# Edits to a minibinder against a cytochrome P450

The target was a cytochrome P450 from Hyphomicrobiales, possibly just one domain of it.

Target sequence: MWEAQDILACEEKLRTAMIAGDVETLSELIDDDLVFTDPMGNVMTKEEDLEAHRSRVLCIQRLDLFETAFHPLHGFIVVTTKARLEAMYDQNPVSGTFAYTRIWHQDEHGWRISAGHCSRIGDL

Starting binder sequence: SAEEQAREAVRILREEGPEAAAEYLRSLGTPMGNLIALLVELMDKEGKPTEEIADAIEELFELASQ

All structures and binding outcomes here were computed, and none was checked by experiment.

## Trial 1: Ala56Leu

Ala56Leu was a predicted loss for binding, so the starting sequence remained the working design. Ala56, on binder helix 4, had rested against target Leu73. With leucine there, the binder could not be placed reliably on the target, leaving no new contacts to interpret. Leucine reaches well beyond alanine's methyl group and may have been too long for the space.

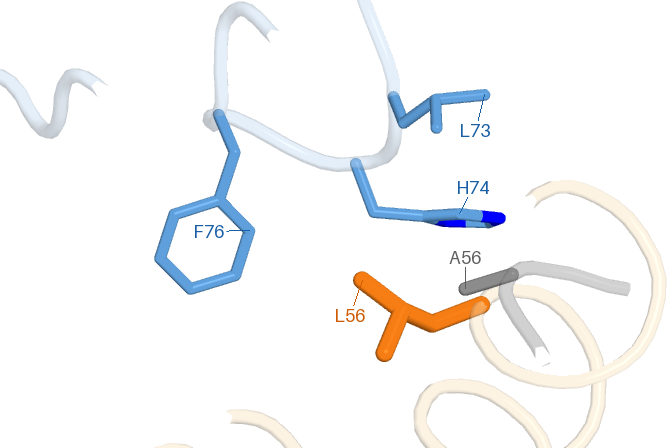
Ala56Leu near target Leu73, His74 and Phe76, with the old side chain gray, the new one orange and target residues blue. In every panel, a dashed line is a polar contact in that particular model; some don't hold up in repeat predictions, and the text doesn't count them.

## Trial 2: Leu35Met/Leu42Ile

The Leu35Met/Leu42Ile variant had higher predicted affinity than the working design, and both helix 3 edits were carried forward. Met35 kept leucine's contacts with target Ile103, Ala115 and Gly116 while trading Thr101 for His117. Ile42 stayed against target Phe76 and also reached His105.

Elsewhere, binder Ala56 and Glu59 picked up target His74, binder Leu38 shifted from target Ala115 to Ser114, and binder Met32 and Leu39 lost target His117 and Ile103, respectively. Reshaping these hydrophobic side chains may have helped the helices settle, but the trial could not separate the edits' contributions.

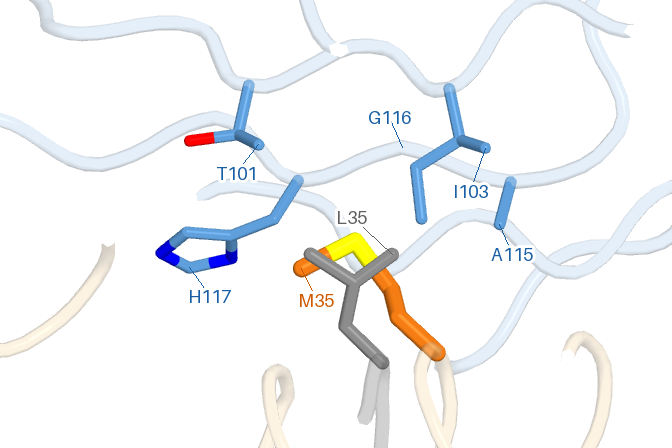
Leu35Met with target Thr101, Ile103, Ala115, Gly116 and His117.

## Trial 3: Leu63Ala

Following Leu63Ala, the target was expected to be bound far worse than by the working design, and leucine stayed. Leu63, near the end of binder helix 4, had lain against target His71 and Val78. The alanine variant gave no dependable binding arrangement. Shortening the side chain probably removed packing that secured this end of the helix.

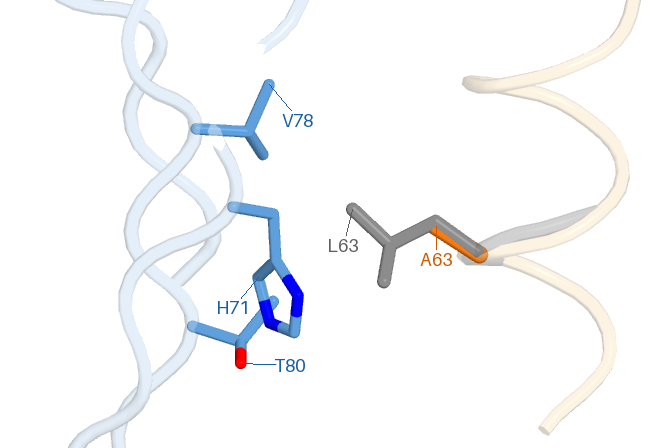
Leu63Ala, laid onto the earlier design's pose, with target His71, Val78 and Thr80.

## Trial 4: Pro31Ser

Predicted binding was impaired under Pro31Ser, and the edit was dropped. Pro31, early in binder helix 3, had contacted target Thr37 and His117. Serine kept both partners and added a hydrogen bond to that histidine, so the contacts did not explain the loss. Proline's rigid ring may have supported the start of the helix better than flexible serine.

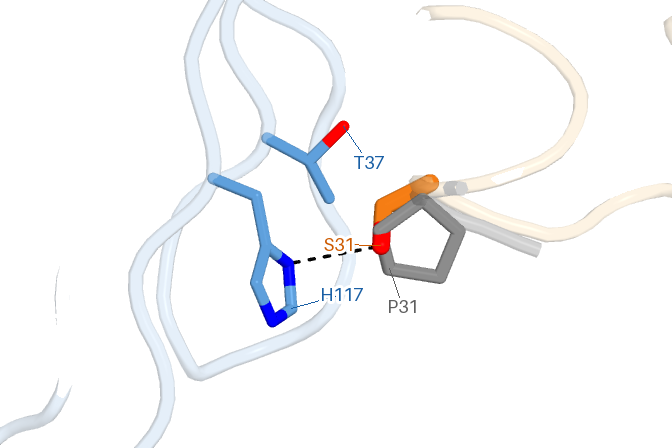
Pro31Ser beside target Thr37 and His117.

## Trial 5: Ala56Glu

Ala56Glu was a large loss for modelled binding and was set aside. In the working design, binder Ala56 sat against target His74, whereas the variant's position on the target was uncertain. Glutamate is long and charged, so it may have crowded the site while also paying the cost of shedding water from its carboxylate.

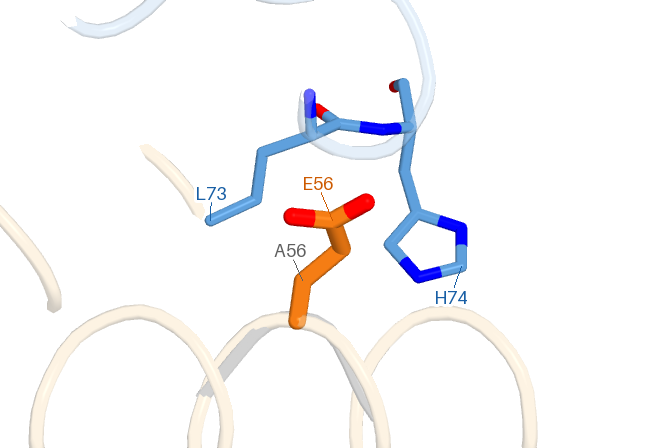
Ala56Glu, superimposed on the earlier design's pose, with target Leu73 and His74.

## Trial 6: Leu39Val

The Leu39Val variant showed higher computed affinity and became the working design. On binder helix 3, Leu39 had contacted target Phe76; valine kept that contact and added target Ile103. A smaller side chain thus gained a partner, which suggested that its compact, branched shape fitted this hydrophobic patch better.

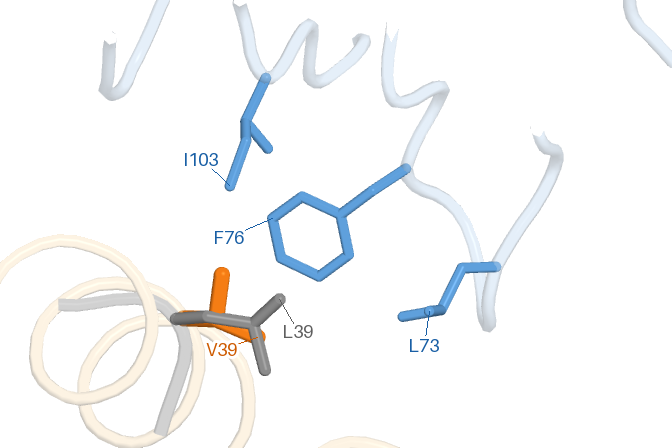
Leu39Val with target Leu73, Phe76 and Ile103.

## Trial 7: Met43Leu/Glu52Ser/Glu59Leu

After Met43Leu/Glu52Ser/Glu59Leu, the binder was predicted to hold the target far less well, and none of the edits was kept. Binder Met43, on helix 3, had touched target His74 and Phe76. From helix 4, binder Glu52 and Glu59 had both hydrogen-bonded to target His74, and Glu59 had also leaned on target Leu73.

No trustworthy complex emerged for the variant. Disturbing so much around the target's His74 loop was a plausible cause, though no single edit could be blamed.

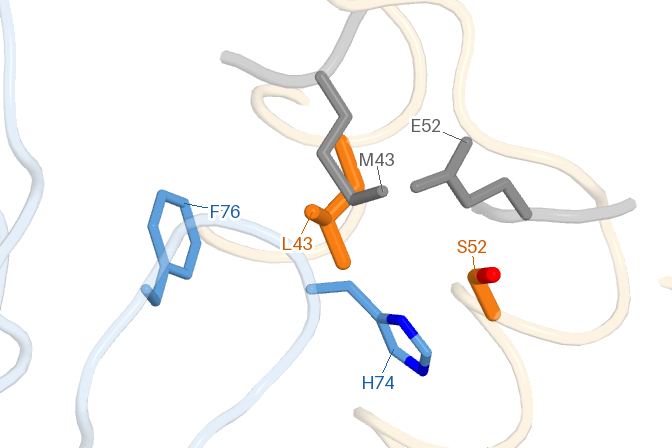
Met43Leu and Glu52Ser near target His74 and Phe76.

## Trial 8: Glu59Ile

Modelled binding was weakened under Glu59Ile, so glutamate remained. Isoleucine preserved the contact with target Leu73 but could not hydrogen-bond to target His74. Binder Asp55 bonded to that histidine instead, and binder Ala56 switched from target His74 to Leu73.

Because the histidine found another partner, the missing bond was an incomplete explanation. Position 59 may have suited a flexible side chain with a polar tip better than a branched hydrocarbon.

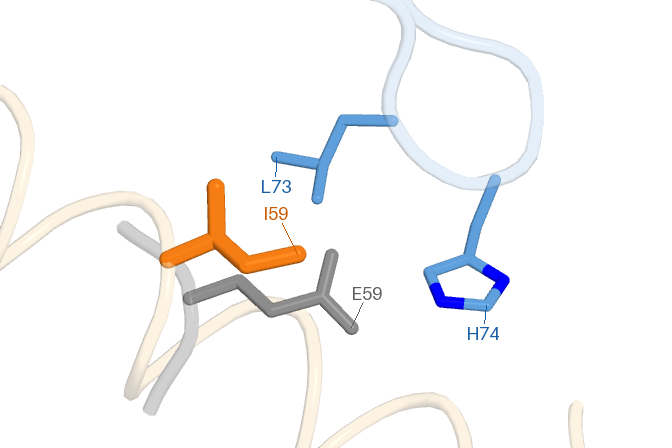
Glu59Ile beside target Leu73 and His74.

## Trial 9: Ile42Ser

Ile42Ser was a large predicted setback for binding and was discarded. Binder Ile42 had spanned target Phe76 and His105, while serine reached only the phenylalanine. A small hydroxyl-bearing side chain offers little surface to aromatic rings, so the loss probably reflected poorer nonpolar packing between helix 3 and the target's strands.

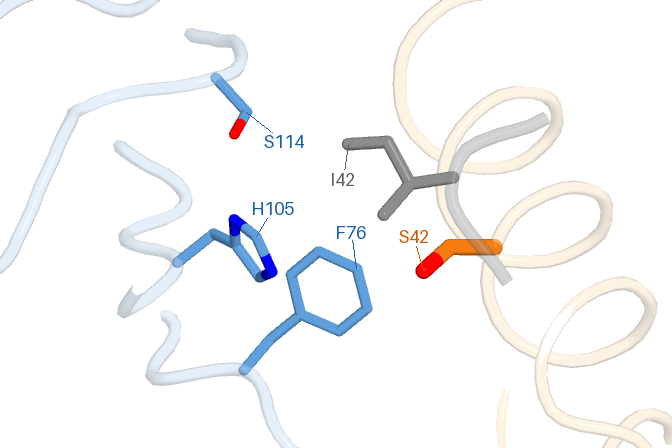
Ile42Ser with target Phe76, His105 and Ser114.

## Trial 10: Ile42Leu/Ala56Tyr/Leu63Trp

Following Ile42Leu/Ala56Tyr/Leu63Trp, much poorer binding was expected, and the working design was unchanged. Previously, binder Ile42 had met target Phe76 and His105, binder Ala56 had met target His74, and binder Leu63 had met target His71 and Val78. The variant could not be positioned with any certainty. The large aromatic rings on helix 4 might have held the surfaces apart, but their effects were inseparable from the return to leucine at position 42.

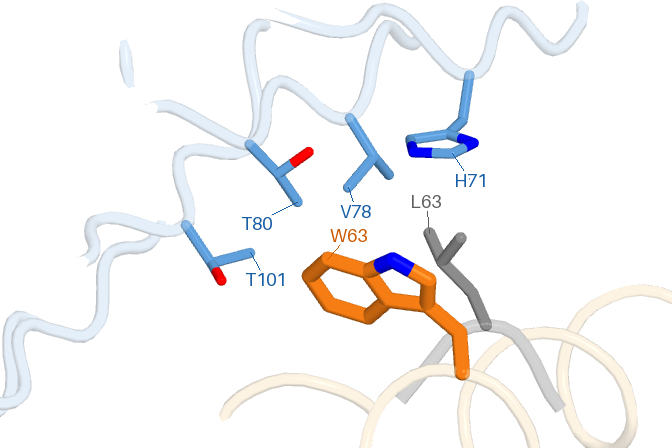
Leu63Trp with target His71, Val78, Thr80 and Thr101.

## Trial 11: Leu63His

The Leu63His variant had far lower predicted affinity than the working design and was not retained. Where leucine had nestled against target His71 and Val78, histidine only grazed target His71 and Thr80. Binder Ala56 also lost contact with target His74. Together with the alanine result, this suggested that position 63 needed hydrophobic bulk that a flat, polar ring could not supply.

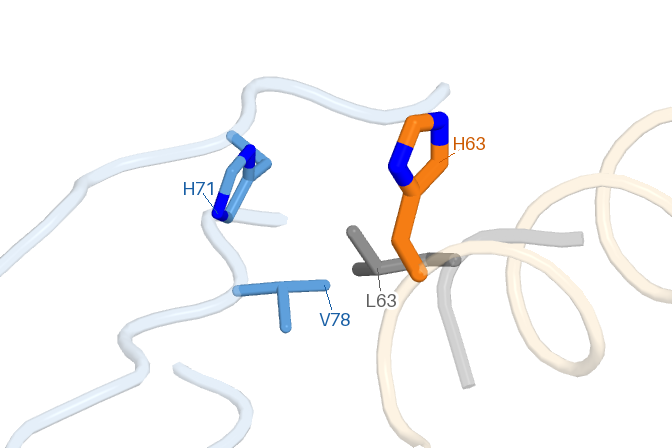
Leu63His beside target His71 and Val78.

## Trial 12: Val39Ala/Met43Asn/Pro49Ser

Computed binding was severely impaired under Val39Ala/Met43Asn/Pro49Ser, and all three edits were dropped. Binder Val39 had covered target Phe76 and Ile103, and binder Met43 had reached target His74 and Phe76. Pro49, in a binder loop, had made no consistent contact.

The variant's model was too uncertain to read. Losing hydrophobic cover over target Phe76 could have been responsible, although a looser loop might also have contributed.

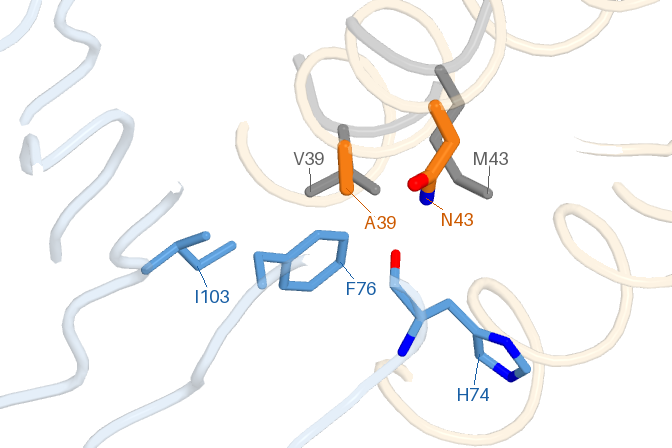
Val39Ala and Met43Asn with target His74, Phe76 and Ile103.

## Trial 13: Met35Leu

Met35Leu was a loss for predicted binding, so methionine stayed. In the working design, binder Met35 stretched across target Thr101, Ile103, Ala115, Gly116 and His117. Leucine retained only Ile103 and Ala115 from that patch. This reversal isolated one edit from trial 2 and supported a benefit from methionine itself, whose flexible, unbranched chain probably followed the strand surface more closely.

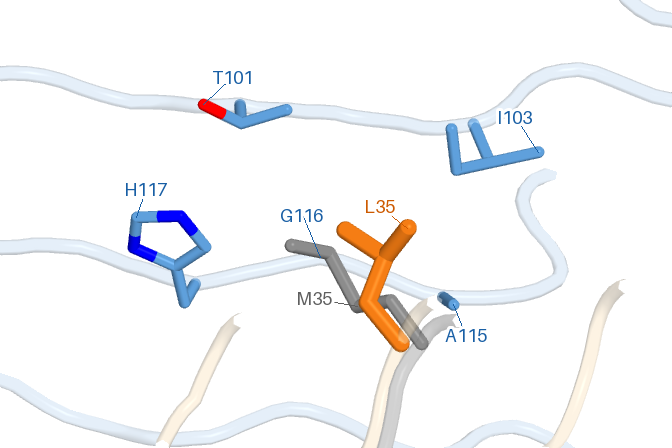
Met35Leu with target Thr101, Ile103, Ala115, Gly116 and His117.

## Trial 14: Leu38Gln

The Leu38Gln variant had far higher modelled affinity and became the working design. Leu38, on binder helix 3, had rested on target Val35 and Ser114. Glutamine lay against target Ser114 and Ala115 and formed a hydrogen bond to the backbone of Asp33, in a target loop.

Loops often expose backbone groups that a leucine side chain cannot satisfy. Glutamine likely helped by giving one a partner while its methylene groups continued to pack.

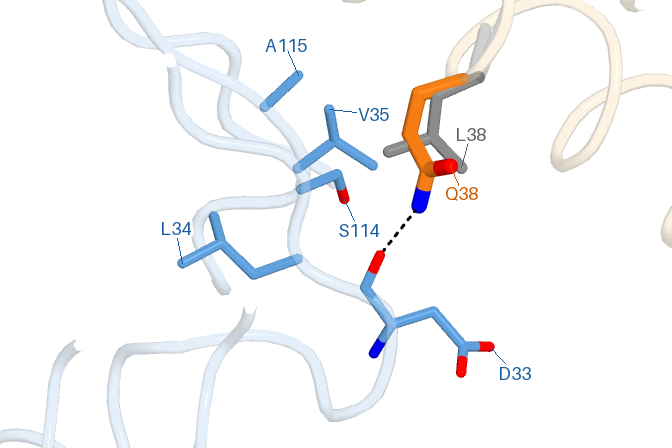
Leu38Gln with target Asp33, Leu34, Val35, Ser114 and Ala115.

## Trial 15: Ala56Val/Glu59Gln/Ala64Leu

Following Ala56Val/Glu59Gln/Ala64Leu, the target was expected to be bound better, and all three helix 4 edits were carried forward. Val56 kept alanine's contact with target His74 and added Leu73. Gln59 stayed against target Leu73 but lacked glutamate's hydrogen bond to His74. Leu64 brushed target Val78 and Thr101, where alanine had had no regular partner.

Meanwhile, binder Asp55 gained a hydrogen bond to target His74, binder Met43 lost touch with that histidine, and binder Gln38 reached target Val35. Modestly fuller packing may have explained the gain, but no edit could be credited alone. In this combination, position 56 accommodated valine, which is shorter than leucine or glutamate.

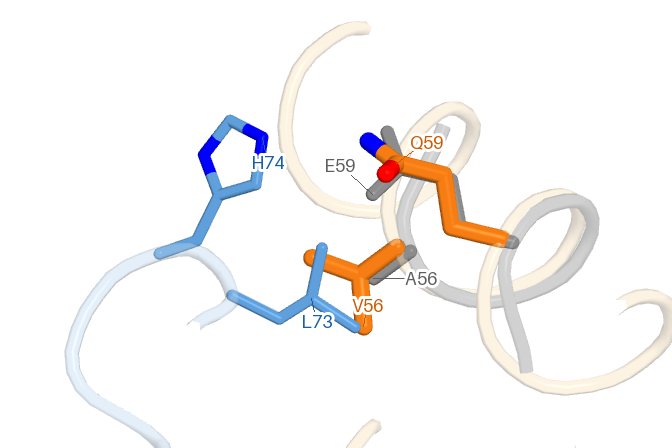
Ala56Val and Glu59Gln beside target Leu73 and His74.

## Trial 16: Asn34Asp/Leu60Val

Predicted binding was reduced under Asn34Asp/Leu60Val, and neither edit was kept. On binder helix 3, residue 34 only skimmed target Val35, Thr37 and Val43, both before and after. On helix 4, Leu60 had sat firmly against target Leu73, which valine scarcely reached.

Binder Leu64 moved into fuller contact with target Thr101, but binder Val56 lost target Leu73, and binder Lys45 lost its salt bridge to target Asp33. Thinner packing around target Leu73, the added negative charge, or both could have caused the decline.

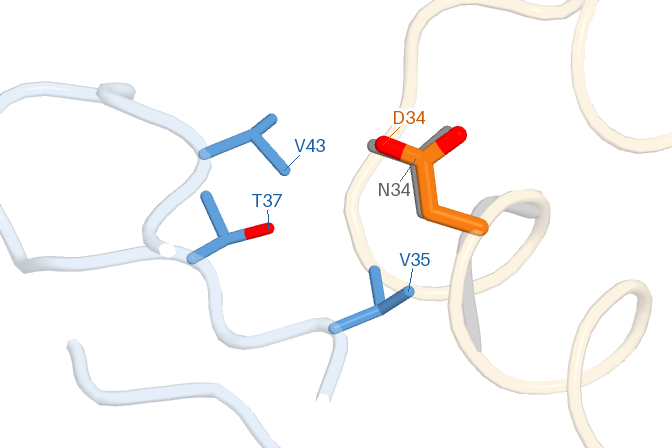
Asn34Asp with target Val35, Thr37 and Val43.

## Trial 17: Met35Trp

Met35Trp was a large loss for computed binding, and methionine was retained. Tryptophan kept the contacts with target Ala115, Gly116 and His117 and added a hydrogen bond to the Gly116 backbone, but gave up target Thr101 and Ile103. Binder Pro31 also lost target His117, and binder Gln38 lost target Ala115. The broad, rigid ring apparently disrupted more packing than its hydrogen bond could repay.

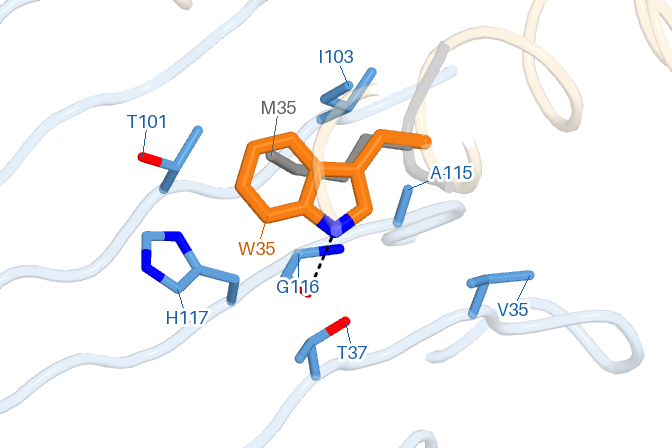
Met35Trp with target Val35, Thr37, Thr101, Ile103, Ala115, Gly116 and His117.

## The final design

The best design overall came from trial 15 and carried Leu35Met/Leu38Gln/Leu39Val/Leu42Ile/Ala56Val/Glu59Gln/Ala64Leu. Its interface was modelled with confidence, and it was predicted to bind far better than the starting design.

Final binder sequence: SAEEQAREAVRILREEGPEAAAEYLRSLGTPMGNMIAQVVEIMDKEGKPTEEIADVIEQLFELLSQ

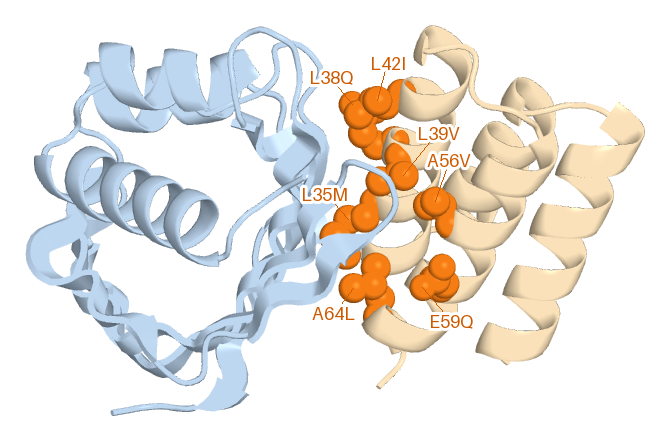
The whole final complex, with the target pale blue, the binder pale orange and side chains that differ from the start as orange spheres.

## What this target wanted from a binder

The predictions favored closely fitted hydrophobic side chains where binder helix 3 crossed the target's strands. These were flexible methionine at 35 over target Ile103 and Ala115 through His117, compact valine at 39 against target Phe76 and Ile103, and isoleucine at 42 against target Phe76 and His105. Proline was preferred to serine at 31.

Polar side chains complemented this packing. Glutamine at 38, reaching the backbone of target Asp33, gave the largest predicted gain. The final model also paired binder Lys45 with target Asp33, binder Glu46 with target His105, and binder Glu52 and Asp55 with target His74, though none of those binder residues was edited alone.

On helix 4, the predictions favored leucine at 63 against target His71 and Val78, a small nonpolar residue at 56 and a polar-tipped one at 59. Support for keeping binder Met43 and Leu60 came only from combined edits.

The changes to avoid were long side chains at 56, tryptophan at 35, isoleucine at 59, and small or polar replacements at 42 and 63. An added hydrogen bond did not guarantee better predicted binding, and seemed to help only when the side chain carrying it also fitted its surroundings.